Mutating a helical minibinder against a Treponema phagedenis leucine-rich repeat protein

The target was a leucine-rich repeat domain-containing protein from Treponema phagedenis, possibly just one domain of the full protein. The site ran across its strands and neighbouring loops, where tyrosines lay among charged and polar side chains.

Target sequence: MDKIRMRTNAGSIKLRVTTKDGSPCEVWNDGKKIAELQSNNWENIAVQNDAEEIIIKGYDIQELGCSNNQLTALNASGCTRLQVLYCSRNKLTTLNVNGCTSLQGLYCEHNQLTALNASGLTSLKELYCSNNQLTTLNASGCTSLQELYCNNNKLSAEVFKKIFEDLPERKWNYGIKREQP

Starting binder, 93 residues: MTPEEREIQRQIEALLEIIGATHGIGDSIVSENPDSEDIQDAFQSLVEQMHRVKMVIFGMPPAGGEVERRVREAAAAVEELIRSLEAIIEMAQ

The two are predicted to dock like this:
């Protein structure tokens, strides 16, 4: 069973979760099931207790859309089937995707992240982390990476140079955007 | 690489450039309209559609009869992205 944990300051959240076999997911808050999500369906969920985590429970979760939800923390660690994570335009200070070994697309731009660890995500093809406060970005072992947008952060020129030197040879040509002055 | 493969490569690169430009324009519009849930929702849908198109492109074999059909499907999907961006531009006016 996969578990994705999140925190929000909002009174409601809008989510879409996709599972491999189309099975529904459960949404839990404060030890109570507060919703059931049909696979691949956008649903608005009232948050019963914003002092407690929201937990999404499901089997073989492949996609999560949770952008625009005022999320402050998101932990998808151990979701080995997760292929795509859309968590842009939140207030994330923490994002954990450790062990998401099937992850192909991570879209986390417009948050408040100071560090992002994508190390060992060997399936990752797209990483959009622009418009954060990143001083560190670990993309080591992202051997499938083809697009990286990391502009509008606090990455030093030395960090940019290392990231570019570590990028794999790409099959298709893409822009990799630096932080602009 | 054969001449046919080079032409397919150019078409794919052009599609990816259009996708990137579409994302950039939409991102700017959303940033300038932070209180519009309609614009935010439309852009989120556009981003998800962009990702699906790119995953199709990234999964194409280098050659074969299906490549031409998949490129045509990707081009049609990019046209849908452009129309979605145009709708976002109209929402912001």
């Amino acid at each position: 069973m996969d578990k994705i944990r999140m925190r929000t300051n909002a009174g409601s959240i809008k989510l879409r979760v996709t599972t491999k076999d189309g099975s529904p997911c459960e949404v839990w808050n404060d030890g109570k099931k507060i919703a059931e999500l049909q696979s691949n369906n956008w649903e608005n969920i009232a948050v019963q207790n914003d002092a407690e985590e929201i937990i999404i429970k499901g089997y073989d979760i492949q996609e999560l859309g949770c952008s625009n939800n005022q999320l402050t923390a998101l932990n998808a660690s151990g979701c080995t089937r997760l292929q795509v994570l859309y968590c842009s335009r939140n207030k994330l200070t923490t994002l954990n995707v450790n062990g998401c070994t099937s992850l192909q697309g991570l879209y986390c731009e417009h948050n408040q992240l100071t560090a992002l660890n994508a190390s060992g995500l060997t399936s990752l093809k797209e990483l959009y982390c622009s418009n954060n406060q990143l001083t560190t970005l670990n993309a080591s072992g992202c051997t499938s990476l083809q697009e990286l947008y990391c502009n509008n952060n606090k990455l030093s020129a030395e960090v940019f140079k290392k990231i570019f030197e570590d990028l794999p040879e790409r099959k298709w040509n893409y822009g990799i955007k630096r932080e602009q002055p | 690489m054969t001449p046919e493969e080079r032409e397919i490569q150019r078409q794919i690169e052009a599609l990816l450039e259009i996708i990137g430009a579409t994302h950039g324009i939409g991102d700017s519009i959303v940033s300038e309209n932070p209180d519009s849930e309609d614009i935010q929702d439309a852009f989120q849908s556009l981003v998800e559609q962009m990702h699906r198109v790119k995953m199709v492109i990234f999964g194409m074999p280098p050659a074969g009869g299906e490549v031409e059909r998949r490129v045509r499907e990707a081009a049609a999907a990019v046209e849908e992205l452009i129309r979605s961006l145009e709708a976002i531009i109209e929402m912001a006016q």

None of these binders was made or assayed, so every structure and binding effect below is a computed prediction. A script chose the mutations, always on the binder, and each mutant was compared with the parent, meaning the best design up to that point. Initially, binder helix 1 reached target R89, H110 and W172, while helix 2 lay across the strands.

1. I12->V/F43->V/H51->A. In the starting design, I12 rested on target W172 and F43 grazed target R89. H51 packed against target V84, Y86 and Y107, also hydrogen bonding to Y107. The mutant came out far behind in the prediction, with no reliable docking position. All the replacements were smaller, and removing the histidine ring from the tyrosine patch was a plausible cause, though it was not tested alone.

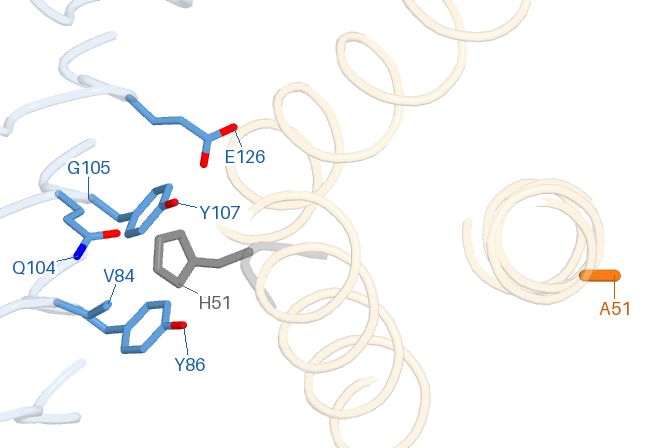
H51->A overlaid on the parent's pose near target V84, Y86 and Y107, with the old side chain gray, the new one orange and target residues blue. In every panel, a dashed line is a polar contact in that particular model; the description keeps to bonds found in a majority of the models.

2. H23->Y/R52->A/F58->Y. H23 hydrogen bonded to target E109 and touched Y128. R52 formed a salt bridge with target E63, close to the like-charged R16, and F58 lay on target K125, E126 and Q146. The predicted effect was strongly negative, and the complex had no well-defined arrangement. Separate parts of the interface had changed together, leaving the blame unassigned.

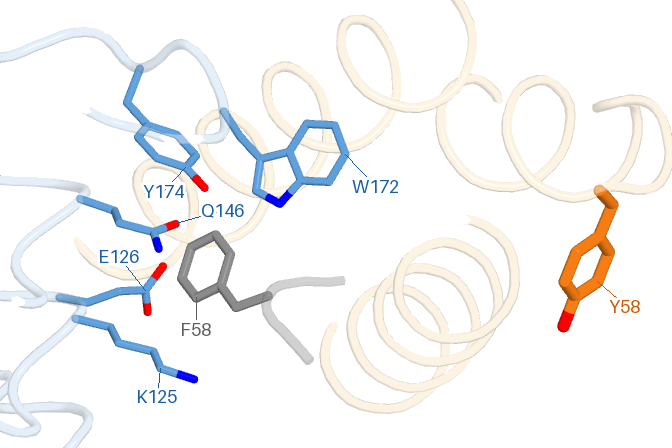
F58->Y overlaid on the parent's pose beside target K125, E126 and Q146.

3. Q9->E/E13->D. These helix 1 residues touched target W172 and N173, respectively. This pair came out behind in the prediction and could not be placed with confidence. The added charge beside a tryptophan or the shorter reach of aspartate might have mattered.

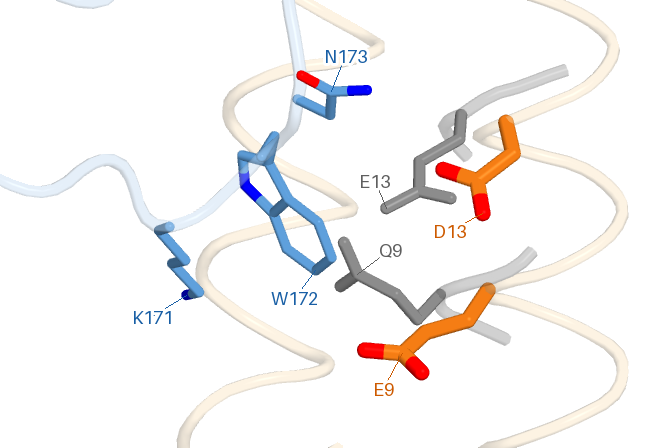
Q9->E/E13->D overlaid on the parent's pose near target K171, W172 and N173.

4. E13->H/V30->E. E13 sat against target N173, and V30 against target R89. Again the predicted effect was negative, with the binding position uncertain. A glutamate near arginine might seem attractive, but position 30 may have been better suited to nonpolar packing on the arginine. The histidine could equally have been responsible.

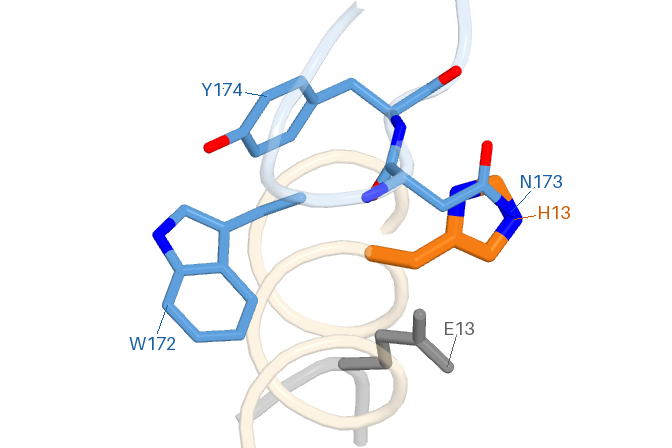
E13->H overlaid on the parent's pose near target W172, N173 and Y174.

5. H51->Y/F58->L. H51 occupied the patch formed by target V84, Y86 and Y107, while F58 covered target K125, E126 and Q146. The prediction put this mutant far behind, and no dependable pose emerged. Tyrosine may have been too long for the histidine's place, and leucine lacked the flat face of phenylalanine.

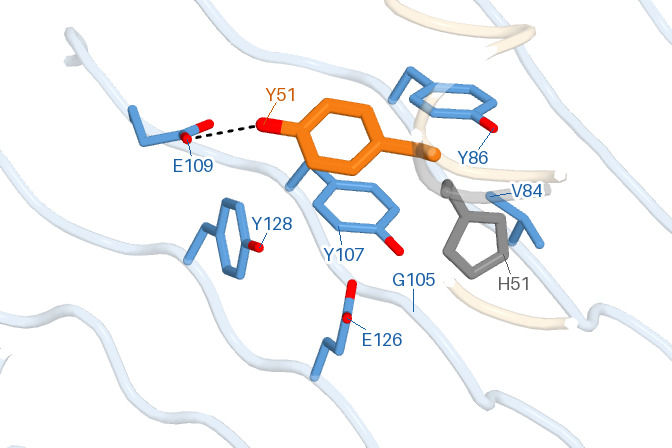
H51->Y among target V84, Y86, Y107 and Y128.

6. Q9->Y/D27->N. Q9 touched target W172. D27 made a salt bridge and a backbone hydrogen bond with target R89, and both packed on and hydrogen bonded to target H110. The predicted effect was negative, leaving the placement unresolved. Asparagine has roughly aspartate's shape without its charge, so losing the salt bridge was a reasonable suspect, alongside the bulkier residue 9.

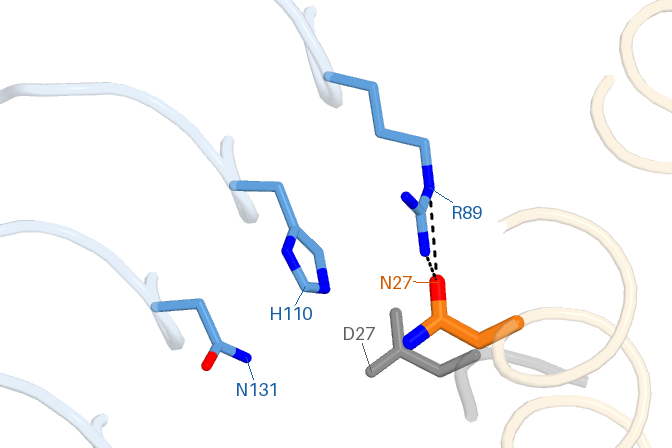
D27->N beside target R89 and H110.

7. V30->W/S31->D/V47->D. V30 packed on target R89, S31 only brushed target R89 and H110, and V47 packed on target Y86. This mutant came out far ahead in the prediction and became the parent. W30 spanned target N68 and R89, and D31 formed a salt bridge with R89, which probably helped. Binder Q40 gained a hydrogen bond to target N68, and H51 and M55 extended their packing. There were apparent costs too: D47 sat near the like-charged target E109, binder H23 lost its contacts, and D27 lost its hydrogen bond to target H110.

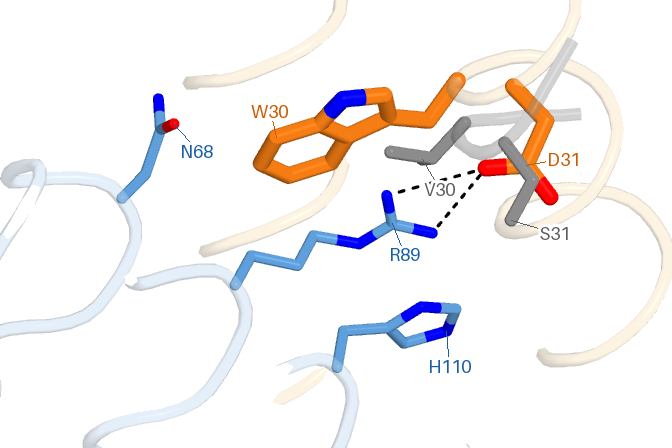
V30->W/S31->D near target N68, R89 and H110.

8. H51->N/R52->S. In the new parent, H51 packed on target Y86, Y107 and Y128 and hydrogen bonded to E126, while R52 lay near the positive target R16. A large negative effect was predicted, with no trustworthy pose. Any relief of charge repulsion was evidently insufficient. Asparagine could offer hydrogen bonds but no ring, consistent with a need for histidine's shape at 51.

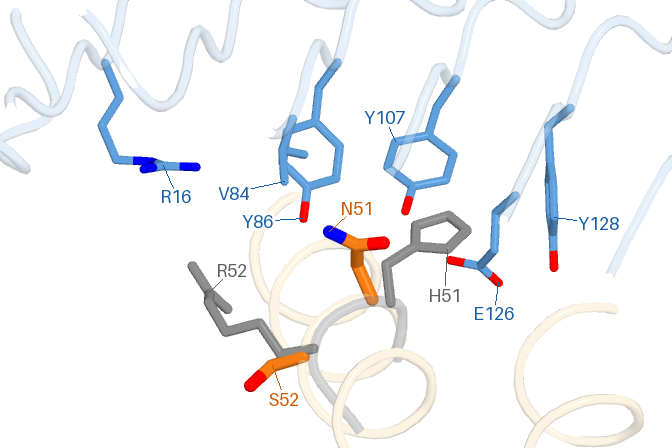
H51->N/R52->S overlaid on the parent's pose near target R16, Y86, Y107 and Y128.

9. D31->R/M55->H. D31 was paired with target R89, and M55 lay across target Q104, K125 and E126. The mutant fell far behind in the prediction and did not dock convincingly. Reversing the charge at 31 probably turned attraction into repulsion, and histidine may have fitted less easily than flexible methionine.

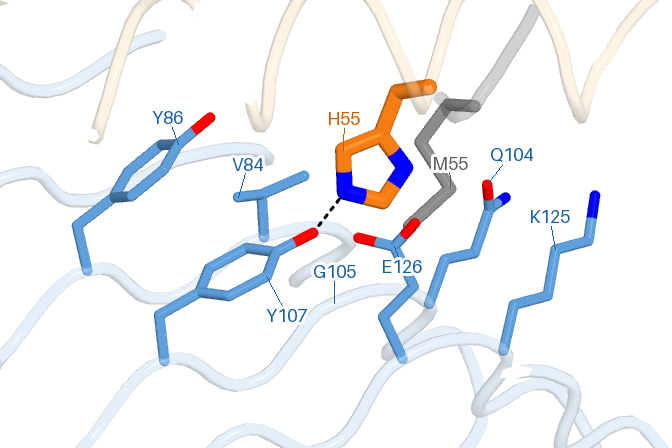
M55->H near target Q104, K125 and E126.

10. Q44->V/E48->G. Q44 leaned on target W42, while E48 formed a salt bridge with target R16 and packed on Y86. The predicted effect was large and negative, and the binder's position was uncertain. Glycine removed the side chain behind both E48 contacts. Both replacements also favor helices less, which may have unsettled helix 2.

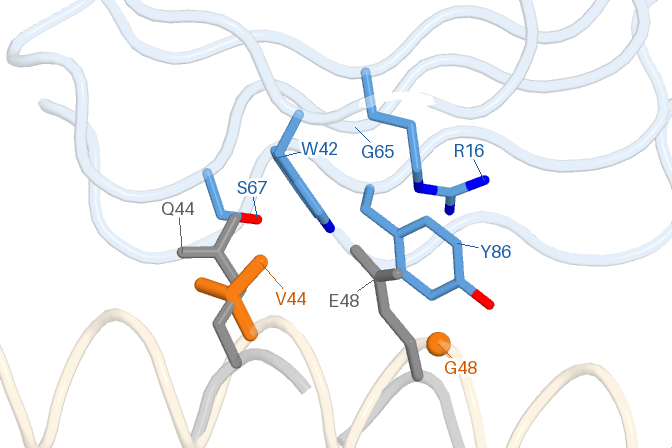
Q44->V/E48->G near target R16, W42, S67 and Y86.

11. I12->K/W30->V/K54->R. I12 touched target W172, and W30 covered target N68 and R89. K54 packed on target E126 and E147, with a salt bridge to E147 and a hydrogen bond to Y128. This combination came out behind in the prediction. V30 retained R89, and R54 kept the polar bonds but not the packing. K12 made no lasting contact, and binder Q9 and L16 let go of target W172 and Y174, while Q40 lost its bond to target N68. Loosening at the start of helix 1 may have contributed.

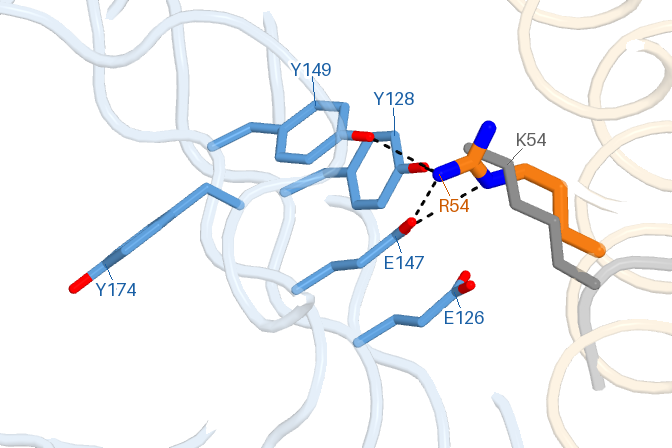
K54->R near target E126, Y128 and E147.

12. Q9->M/K54->R. Q9 rested on target W172, and K54 engaged target E126, Y128 and E147. Here the predicted effect was strongly negative, with no settled binding geometry. Arginine at 54 had now appeared in successive setbacks, suggesting that its broader head fitted poorly, although it never appeared alone.

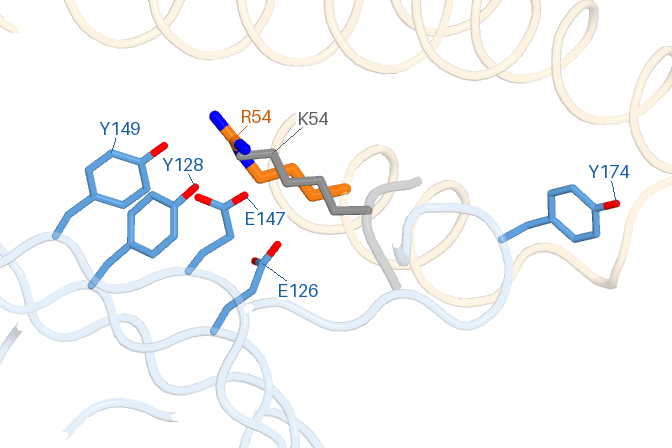
K54->R beside target E126, Y128, E147 and Y149.

13. W30->V/Q40->A. W30 packed on target N68 and R89, and Q40 hydrogen bonded to the same N68. The predicted effect was positive, and both mutations were carried forward. V30 still touched target R89, while A40 barely reached N68. Binder H23 regained its hydrogen bond to target E109, and D27 bonded to and packed on target H110. Less bulk near N68 may have let helix 1 settle. Tryptophan was evidently dispensable, and the same reversion was unlikely to explain mutant 11 by itself.

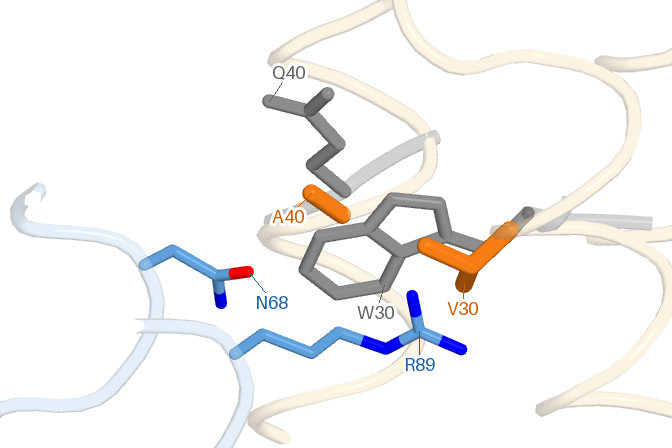
W30->V/Q40->A near target N68 and R89.

14. G20->R/K54->A. G20 scarcely touched target Y149 and Y174. K54 packed on and formed salt bridges with target E126 and E147, and hydrogen bonded to Y128. The mutant came out ahead in the prediction and took over as parent. R20 packed on target Y149 and Y174, despite the nearby positive K177, while A54 only grazed target E126. The new packing, or replacing glycine within a helix, may have outweighed the lost salt bridges.

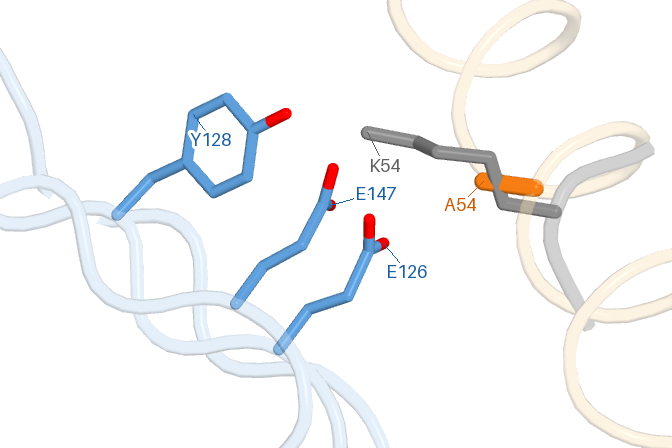
K54->A near target E126, Y128 and E147.

15. E48->W/F58->Y. E48 paired with target R16 and touched Y86, while F58 packed on target K125, E126, Q146, E147 and W172. In the prediction, this mutant finished far behind. W48 spread over target R16, W42, E63, L64, G65 and Y86. Y58 hydrogen bonded to target E147 but left K125 and W172. The broader contact at 48 apparently could not make up for the lost salt bridge, the altered ring packing at 58, or both.

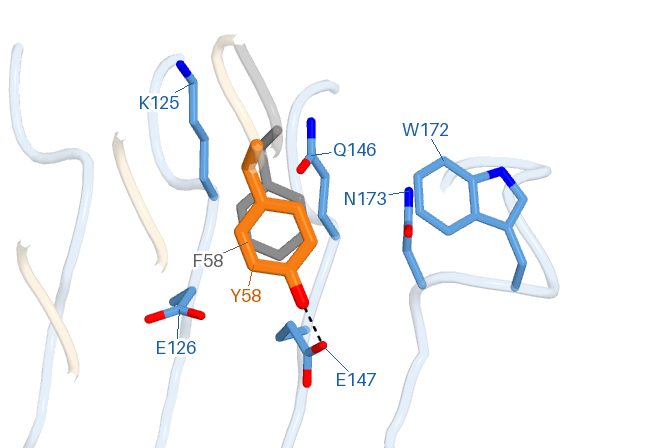
F58->Y near target K125, E126, Q146 and E147.

16. Q44->L/P61->Y. Q44 packed on target W42 and S67, and P61, in a binder loop, just brushed target K171. The predicted effect was strongly negative. L44 kept the same partners, and Y61 found no stable one. Binder M60 lost a backbone hydrogen bond to target K171, and R20 lost target Y174. Removing proline may have changed the loop's shape, while leucine gave up glutamine's ability to hydrogen bond.

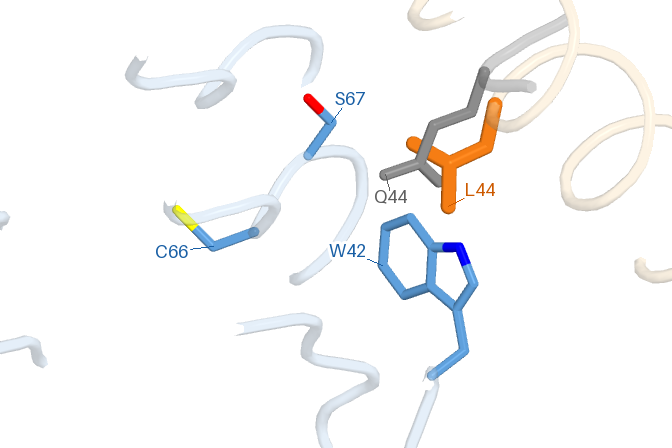
Q44->L beside target W42, C66 and S67.

17. M50->R/I57->L. M50 had no consistent target contact, and I57 lightly touched target W172. This pair came out ahead in the prediction and became the parent. R50 formed a salt bridge with target E126 and both packed on and hydrogen bonded to Y128, while L57 made no steady contact. Binder R20 traded target Y174 for a salt bridge with E147, H51 switched its hydrogen bond from target E126 to Y107, and Q9 left target W172. The likely benefit was that the arginines now served the acids once paired with binder K54.

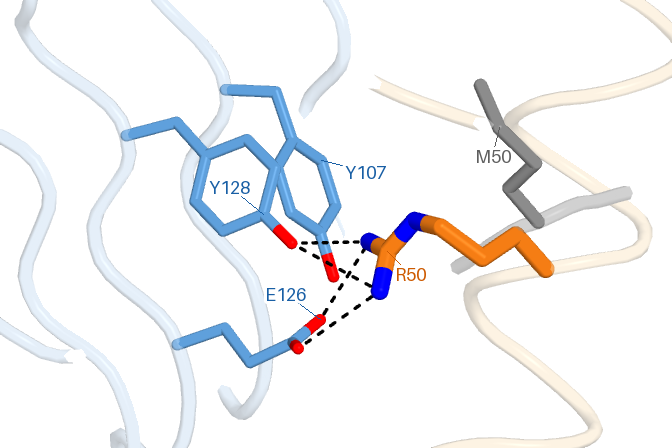
M50->R near target Y107, E126 and Y128.

18. E48->F/R50->F. E48 engaged target R16 and Y86, and R50 engaged target E126 and Y128. The prediction placed this mutant far behind, without a credible pose. Phenylalanines could in principle pack on those tyrosines, but neither could replace a salt bridge, which probably mattered more.

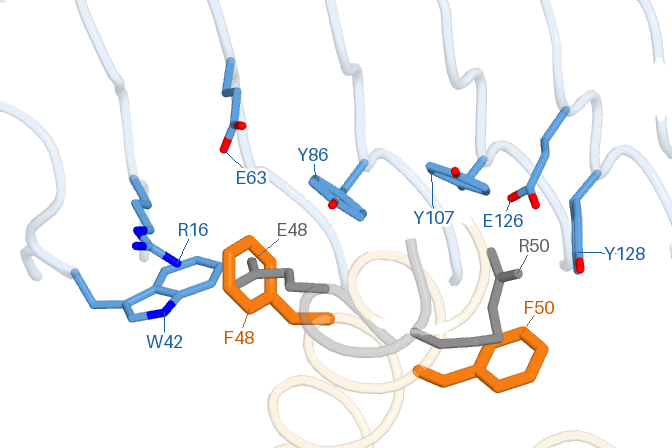
E48->F/R50->F near target R16, Y86, E126 and Y128.

The best design overall was mutant 17, far ahead of the start in the prediction and with a confidently modelled interface. It carried G20->R/S31->D/Q40->A/V47->D/M50->R/K54->A/I57->L, with valine restored at 30.

Final sequence: MTPEEREIQRQIEALLEIIRATHGIGDSIVDENPDSEDIADAFQSLDEQRHRVAMVLFGMPPAGGEVERRVREAAAAVEELIRSLEAIIEMAQ

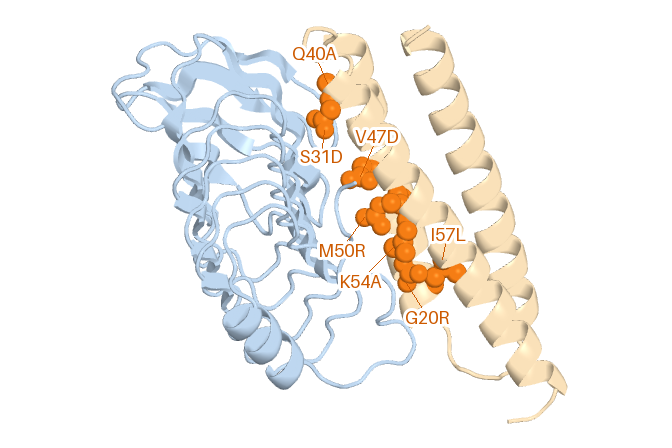
The final complex, with the target pale blue, the binder pale orange and side chains differing from the start shown as orange spheres.

The predictions favored matching this target's charges while packing against its tyrosines, though no mutation was tested singly. On the binder, that meant acids at 27 and 31 for target R89, at 41 for target K14 and at 48 for target R16, plus arginines at 20 and 50 for target E147 and E126. Histidine suited 51, against target V84, Y86 and Y107, and 23, against target E109 and Y128. The remaining packing came from binder V30 on target R89, Q44 on target W42, and M55 and F58 around target K125 and E126. Alanine sufficed at 40 and, with R20 present, at 54.

The predictions argued against neutralizing or reversing the acids facing target R89, exchanging the salt bridges at 48 and 50 for aromatic bulk, or putting arginine at 54. They also favored leaving binder Q44, H51 and F58 alone, since every mutant that altered one of them came out far behind.